Side-chain chemistry of a minibinder against an anti-sigma factor antagonist

A largely helical site that mixes nonpolar side chains with small polar groups and several lysines poses a problem of balance: a binder must cover the greasy surface without crowding it or burying unpaired charge. The target here is an anti-sigma factor antagonist from Candidatus Omnitrophota, possibly a single domain of it, and the binder is a 75-residue helical protein. All structures and changes in binding come from computation, not experiment.

Target sequence: MHVAITEHSGVTVINIKGDIDINNSPEMKKFFDQVVREKRDKVLINLELVDYVDSSGLATLVEIYKKLRVYGGKLKLAKLSLKVKGLFEITKLNKLFDIVETESELYNFS

Starting binder sequence: NEDEEDEEEDLKIIAELIDLFIRLLRLVKKNGGEGEEELEKVIDKMIKVILAENVPEGFEEFLEELVELIESLEQ

Modelled complex:
């Protein structure tokens, strides 16, 4: 798993490549906690290159969502693969997260 | 670090809840959607539990409810 943090138009972009599971969710959490410590107000997690997420990965995503809410930060999840999108739909976590696909949706947090 | 250990424990609890919930959702789908109305009520409770800053009162009873529903659908 590889994580890269970039910035685009005032939005903090967390780019993840590879599968997310119990073995690497703690590493991903360290990057999420860095973003929260910096009090970033607009966070986009790019999941385009993620083909698999297990329950530990989902819980870690819920955690950053909750931590951002403490100070009014906003979270989007972007470009879910069909398999990962199906997992969010099955779990109904798509009701919780702002999931976006198109370029016009990615960086518009208003 | 005591705060980091508490967060790690909370993450494990949330992950276990999500695992149980995934299992329940797949069973309801396999059974042709029988129990879907009860499932929707459980979904709302699950979302409220995972969004809560503290483990809510009645959480263990909620877990027991999930396990019982899973067992009933597995038969």
């Amino acid at each position: 798993m590889h994580v890269a943090i970039t910035e685009h138009s005032g939005v903090t972009v967390i780019n993840i490549k590879g599968d997310i599971d119990i073995n690497n969710s703690p590493e991903m959490k360290k990057f999420f906690d860095q973003v929260v410590r910096e009090k970033r107000d607009k966070v986009l997690i790019n999941l385009e290159l993620v083909d698999y997420v297990d329950s530990s990965g989902l819980a870690t995503l819920v955690e950053i969502y909750k931590k951002l809410r403490v100070y009014g930060g906003k979270l989007k999840l972007a470009k879910l693969s069909l398999k990962v999108k199906g997992l969010f739909e099955i779990t109904k976590l798509n009701k919780l997260f702002d999931i976006v696909e198109t370029e016009s949706e990615l960086y518009n947090f208003s | 670090n005591e705060d980091e250990e508490d967060e790690e424990e909370d993450l494990k609890i949330i992950a276990e809840l999500i695992d149980l919930f995934i299992r329940l959702l797949r069973l309801v789908k396999k059974n042709g959607g029988e129990g879907e109305e009860e499932l929707e009520k459980v979904i709302d409770k699950m979302i409220k539990v995972i969004l809560a800053e503290n483990v809510p009162e009645g959480f263990e009873e909620f877990l027991e409810e999930l396990v019982e529903l899973i067992e009933s659908l597995e038969q």

Every mutation is in the binder, whose first two helices form most of the interface. Each design is built on and compared with the baseline, the best design up to that point.

Design 1 carries Ile14Phe/Ile50Glu. Ile14, in helix 1, rests on target Ala59, while Ile50, in helix 2, lies against target Val62 and makes a backbone hydrogen bond to target Lys66. The pair is predicted to impair binding, and the baseline stands. No reliable complex emerges, but a bulky ring and a carboxylate could each be a poor match for these small nonpolar partners.

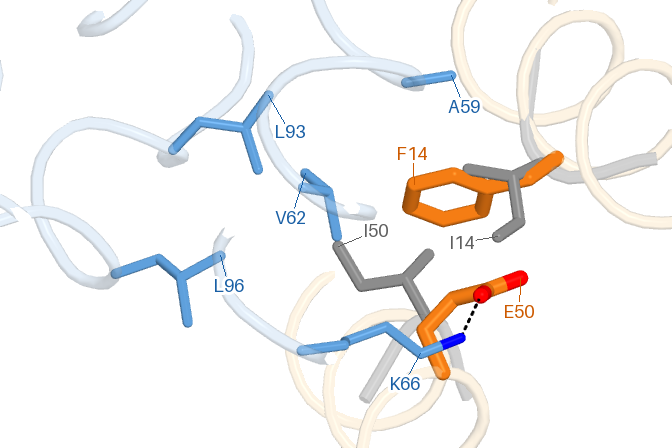
Ile14Phe/Ile50Glu near target Ala59, Val62 and Lys66, with old side chains in gray, new ones in orange and target residues in blue. Only one of the repeated predictions is pictured each time, with dashes for its possible hydrogen bonds; only those that persist from model to model count as bonds in the text.

Design 2 makes the single mutation Leu25Thr in helix 1, where leucine leans on target Ile90. Predicted affinity increases greatly, and this becomes the baseline. Threonine keeps that contact and adds a hydrogen bond to the Ile90 backbone, while binder Phe21 reaches target Lys92. The hydroxyl probably satisfies a backbone group that leucine could only cover.

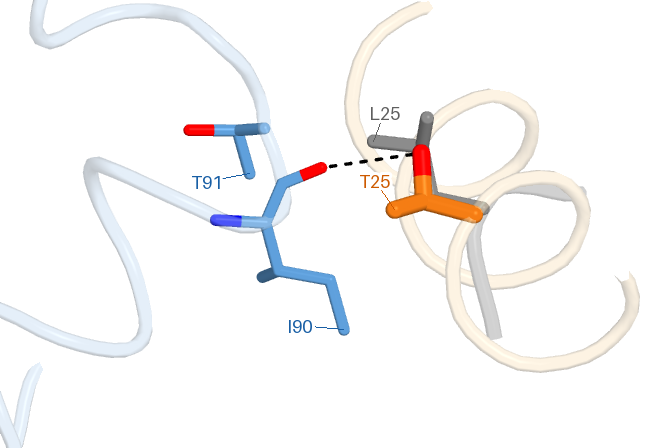
Leu25Thr beside target Ile90 and Thr91.

Design 3 combines Ile18Met/Phe21Asn/Thr25Ser/Ile47Thr. On the target, Ile18 touches Ser55, Leu58 and Ala59, Phe21 covers Thr91 and Lys92, Thr25 bonds to Ile90, and Ile47 grazes Lys92 and Leu93. Predicted binding is essentially unchanged, so the mutations are dropped. Met18 trades target Ala59 for Leu93, Asn21 holds only target Thr91, and Ser25 preserves the hydrogen bond. Either hydroxyl seems serviceable at position 25, although gains and losses may cancel.

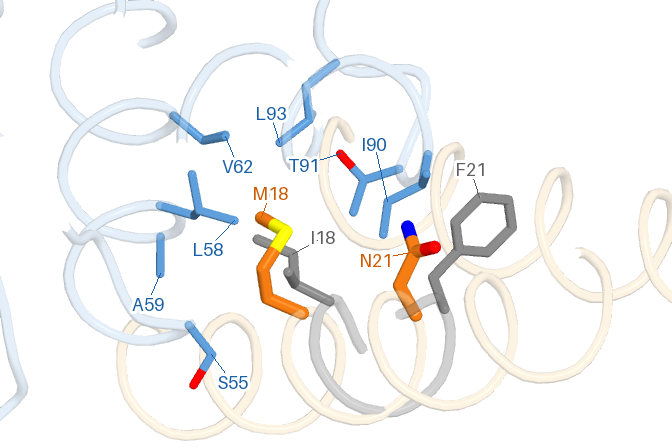
Ile18Met/Phe21Asn among target Ser55, Leu58, Ala59, Thr91 and Leu93.

Design 4 introduces Ile22Ala, shortening a helix 1 residue that contacts target Leu87 and Thr91. The mutation is computed to be favorable and is kept. Alanine only brushes target Ile90 and Thr91, but binder Ile18 gains target Thr91 and Leu93, and binder Glu40 pairs with target Lys95. Removing bulk may let neighboring residues seat better.

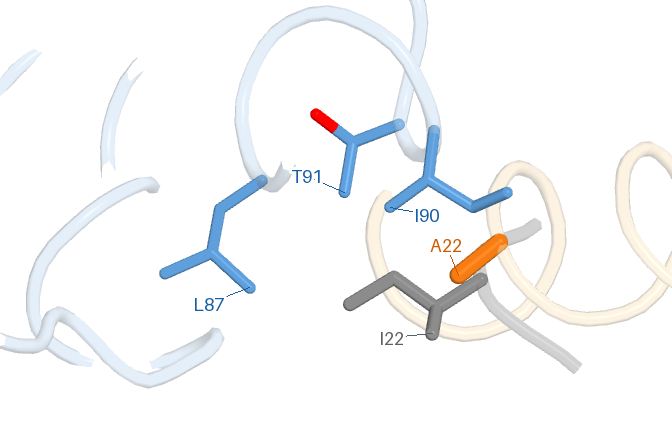
Ile22Ala facing target Leu87, Ile90 and Thr91.

Design 5 carries Glu7Lys/Ala15Pro/Leu39Met/Leu51Ile. Glu7 forms salt bridges with target Lys29 and Lys67, though target Asp33 and Glu63 are also close. Ala15 touches target Ser55, Leu39 skims target Lys92, and Leu51 meets target Tyr65, Arg69 and Leu96. This design scores far below the baseline and is discarded. The salt bridges vanish, Ile51 loses target Arg69, and binder Leu11 loses target Lys29 and Glu63. Charge reversal and a proline within helix 1 are both plausible causes.

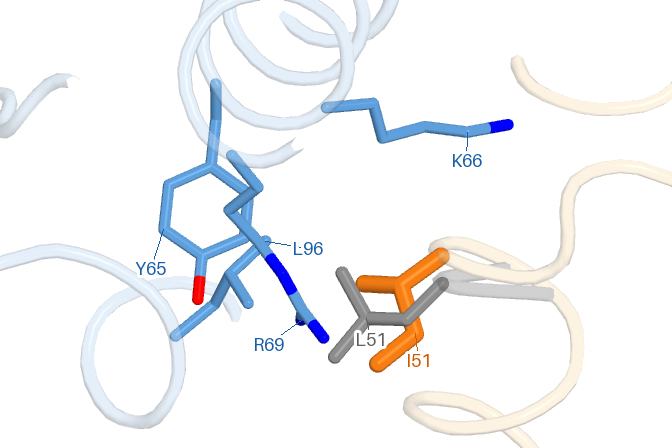
Leu51Ile near target Tyr65, Arg69 and Leu96.

In design 6, Glu7His/Ile43Asp replaces the same salt-bridging glutamate and a helix 2 isoleucine lying against target Lys92. Predicted affinity decreases sharply, and neither mutation is retained. The complex is too uncertain to interpret, though histidine lacks the negative charge and aspartate offers little nonpolar surface to the lysine's carbon chain.

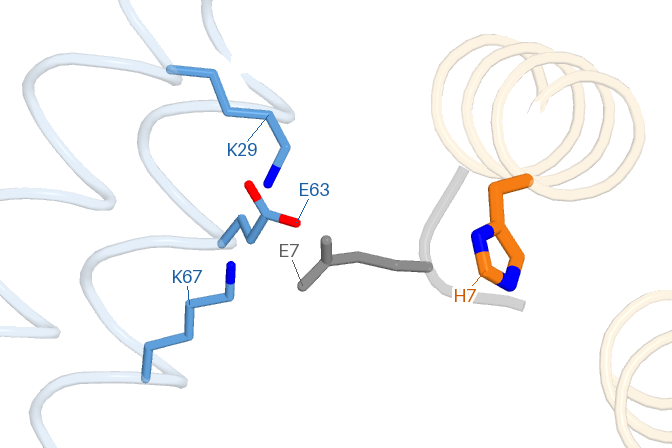
Glu7His, laid onto the baseline pose, near target Lys29, Glu63 and Lys67.

Design 7 tests Glu7Ser/Leu11Thr/Ala15Pro/Ile50Val. Besides the contacts of Glu7 and Ala15, these involve Leu11, which spans target Lys29, Ala59 and Glu63, and the backbone bond from Ile50 to target Lys66. The set is computed to be unfavorable and is not adopted. Val50 keeps its bond and Pro15 touches more of the target, but Ser7 and Thr11 make no lasting contact, suggesting a loosened start to helix 1.

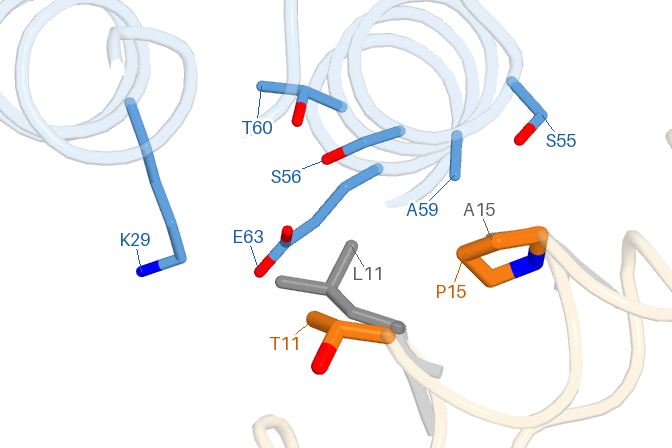
Leu11Thr/Ala15Pro opposite target Lys29, Ser55, Ser56, Ala59 and Glu63.

Design 8, Arg26Ser/Ile43Val, trims residues that rest on target Ile90 and Lys92, respectively. It is predicted to improve binding and becomes the baseline. Ser26 hardly reaches target Ile90, Val43 contacts both target Lys92 and Lys95, and binder Leu39 settles on Lys92. A closer fit or less positive charge near these lysines could be responsible.

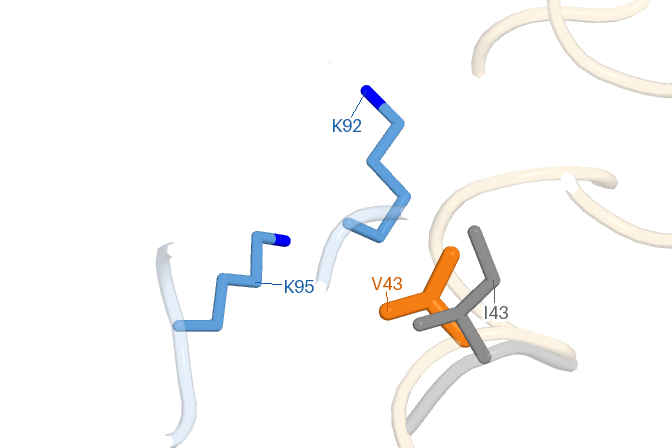
Ile43Val beside target Lys92 and Lys95.

Design 9 carries Leu11Tyr/Asp19His/Glu40Tyr/Val43Glu. Leu11 sits in its patch around target Ala59, Asp19 hydrogen-bonds to target Ser55, and Glu40 and Val43 both engage target Lys92 and Lys95. The combination is computed to be strongly unfavorable and is dropped. Tyr11 shifts toward target Ser56 and Thr60, His19 loses the hydrogen bond, and Tyr40 disengages. Glu43 takes over both salt bridges, apparently without offsetting the other changes.

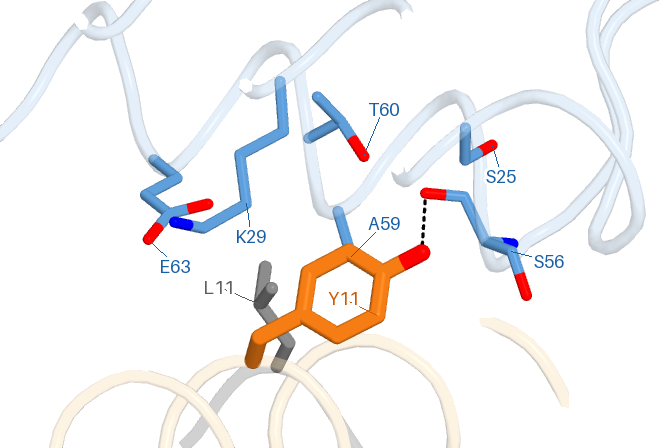
Leu11Tyr near target Lys29, Ser56, Ala59, Thr60 and Glu63.

Design 10 introduces Lys12Arg/Lys29Ile/Met46Tyr/Leu63Lys. Of these binder residues only Met46, in helix 2, reaches the target, grazing Thr91 and Lys92. The design scores above the baseline and replaces it. Tyr46 hydrogen-bonds to the backbone of target Thr91, while the other new residues stay off the interface. That bond is a likely contributor, even as binder Leu39, Glu40 and Val43 lose some lysine contacts.

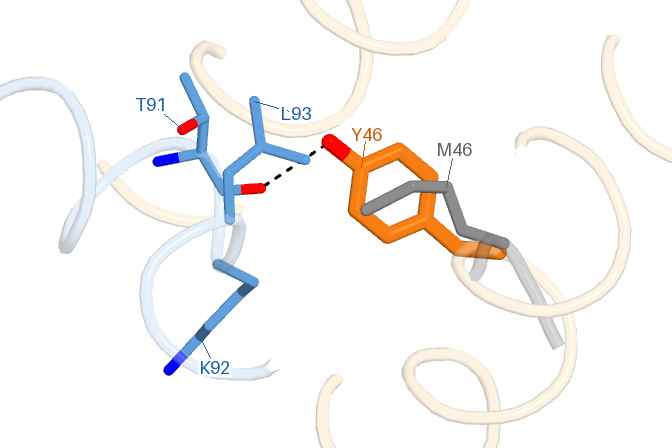
Met46Tyr beside target Thr91, Lys92 and Leu93.

Design 11 changes that backbone-bonded tyrosine alone, through Tyr46Ser. Predicted affinity decreases, so tyrosine stays. Serine makes no stable target contact, although some neighboring lysine contacts return. A hydroxyl here seems useful only on a side chain long enough to deliver it.

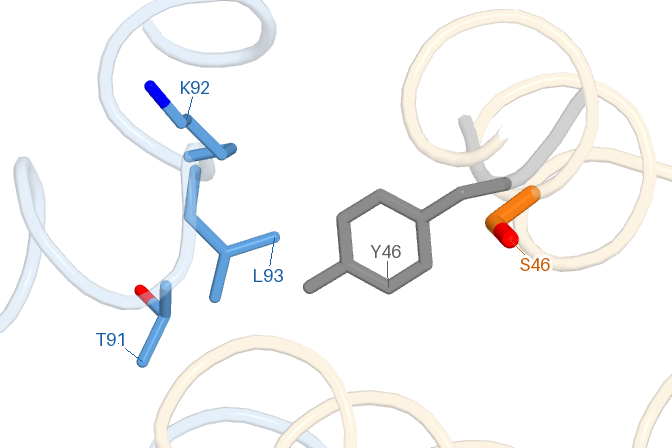
Tyr46Ser opposite target Thr91, Lys92 and Leu93.

Design 12 applies Glu36Gln to a helix 2 residue with no persistent target partner. It scores level with the baseline and is not carried forward. Glutamine is equally detached, which suggests that this charge matters little.

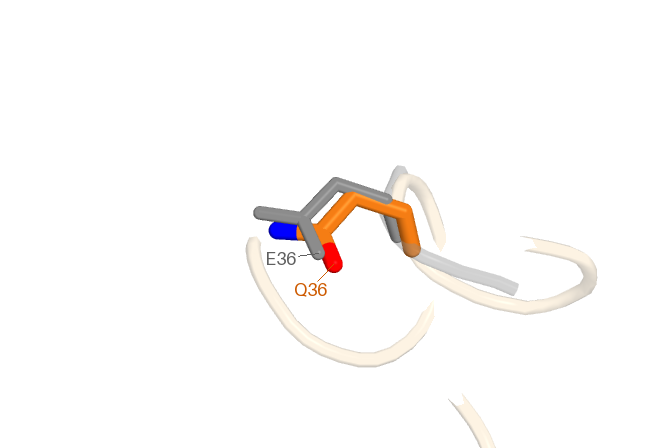
Glu36Gln, with no target residue near enough to draw.

Design 13 combines Leu11Thr/Tyr46Glu/Ile47Phe/Leu51Ala. Leu11 and Tyr46 make the contacts already described, Ile47 brushes target Lys92, and Leu51 lies against target Tyr65, Lys66 and Leu96. These mutations are predicted to impair binding severely and are rejected. No dependable pose remains, perhaps because several separate anchors change at once.

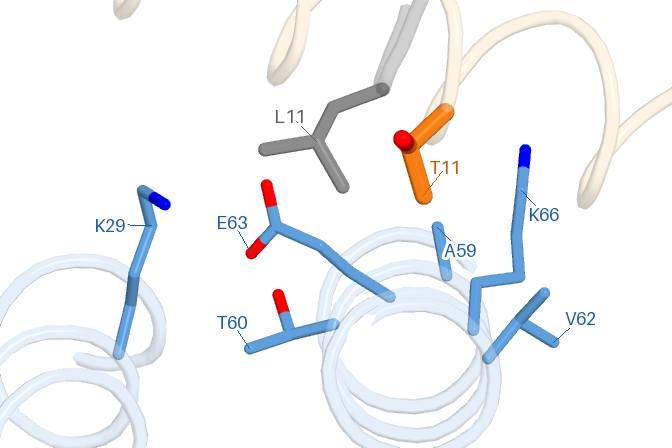
Leu11Thr, laid onto the baseline pose, near target Lys29, Ala59 and Glu63.

Design 14 carries Ala15Ser/Ile18Met. Ala15 touches target Ser55, and Ile18 contacts target Ser55, Leu58, Ala59, Thr91 and Leu93. Predicted affinity decreases steeply, leaving the baseline in place. Ser15 gains a hydrogen bond to target Ser55, while Met18 exchanges target Ser55 and Thr91 for Val62. Because methionine also appears in the neutral design 3, the cost may lie in the polar serine or in the now different surroundings; the contacts do not settle it.

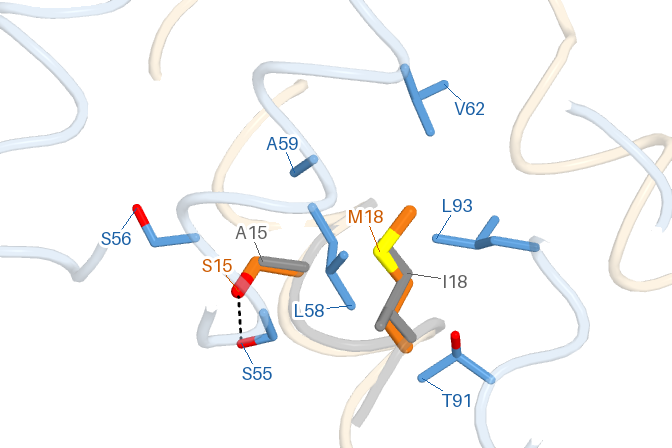
Ala15Ser/Ile18Met among target Ser55, Leu58, Ala59, Val62, Thr91 and Leu93.

Design 15 tests Leu11Phe/Asp19Tyr/Glu40Val/Tyr46Arg, altering the leucine on target Ala59 and the polar partners of target Ser55, Lys92 and Thr91. It scores far below the baseline and is set aside. No trustworthy complex forms. Lost polar bonds, added bulk and an arginine near target lysines may all contribute.

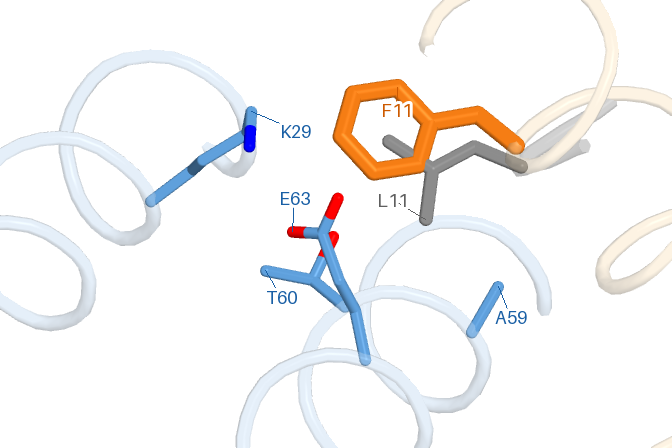
Leu11Phe, laid onto the baseline pose, near target Lys29, Ala59, Thr60 and Glu63.

Design 16 introduces Phe21Gln/Asn54Asp/Phe62Leu/Glu65Met. Phe21 rests on target Lys92, while the others, in a loop and helix 3, have no regular target contact. The set is computed to be favorable and becomes the baseline. Gln21 retains target Lys92, binder Ala22 closes onto target Ile90 and Thr91, and binder Leu39 regains Lys92. A slimmer residue 21 may allow a closer approach, but the distant mutations could also matter.

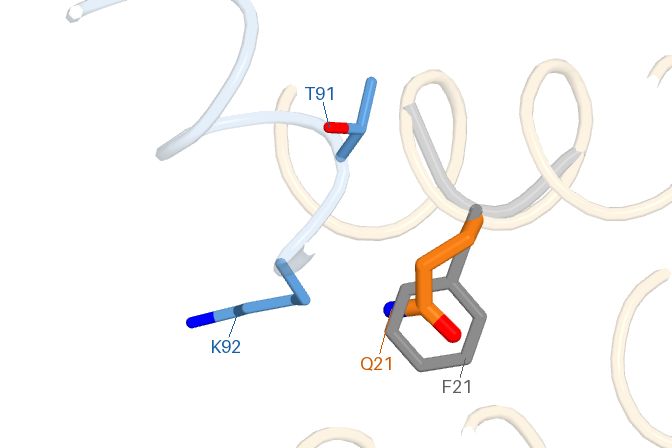
Phe21Gln beside target Thr91 and Lys92.

Design 17, Asp6Lys/Val67Glu, changes residues in helices 1 and 3 that do not engage the target. Predicted binding is about the same, and the baseline is retained. Both replacements remain uninvolved, consistent with tolerant positions.

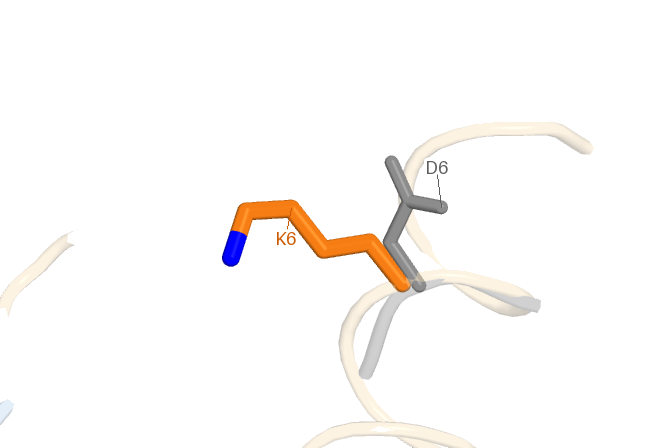
Asp6Lys, with no target residue close enough to appear.

Design 16 is the best overall, accumulating the mutations of designs 2, 4, 8, 10 and 16. Its interface is modelled with confidence, and its predicted affinity is far above that of the start.

Final binder sequence: NEDEEDEEEDLRIIAELIDLQARLTSLVIKNGGEGEEELEKVVDKYIKVILAEDVPEGFEELKEMLVELIESLEQ

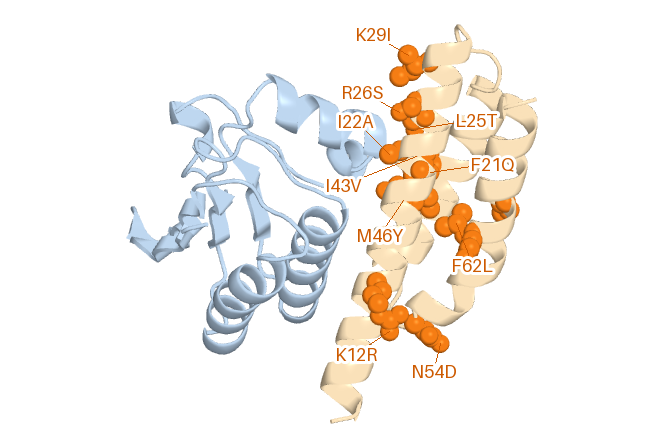
The final complex, with the target in pale blue, the binder in pale orange and side chains that differ from the start as orange spheres.

The predictions favor a binder that fits closely around target Ile90 to Lys92 and hydrogen-bonds to the backbone there. Single mutations support a short hydroxyl side chain at binder position 25, alanine at 22 and a long-reaching tyrosine at 46. Grouped mutations offer weaker support for binder Gln21, Ser26 and Val43. Elsewhere, the favored designs keep aliphatic binder residues Leu11, Ile14, Ala15 and Ile18 along the target surface from Ser55 to Glu63, and Ile50 and Leu51 near target Val62, Tyr65 and Leu96. They also keep binder Glu7 between target lysines and Asp19 on target Ser55. Changes to avoid, with the caution that each is seen only alongside others, include aromatic rings at binder positions 11 and 14, threonine at 11, proline or serine at 15, acids at 43 and 50, and loss of the negative charge at 7.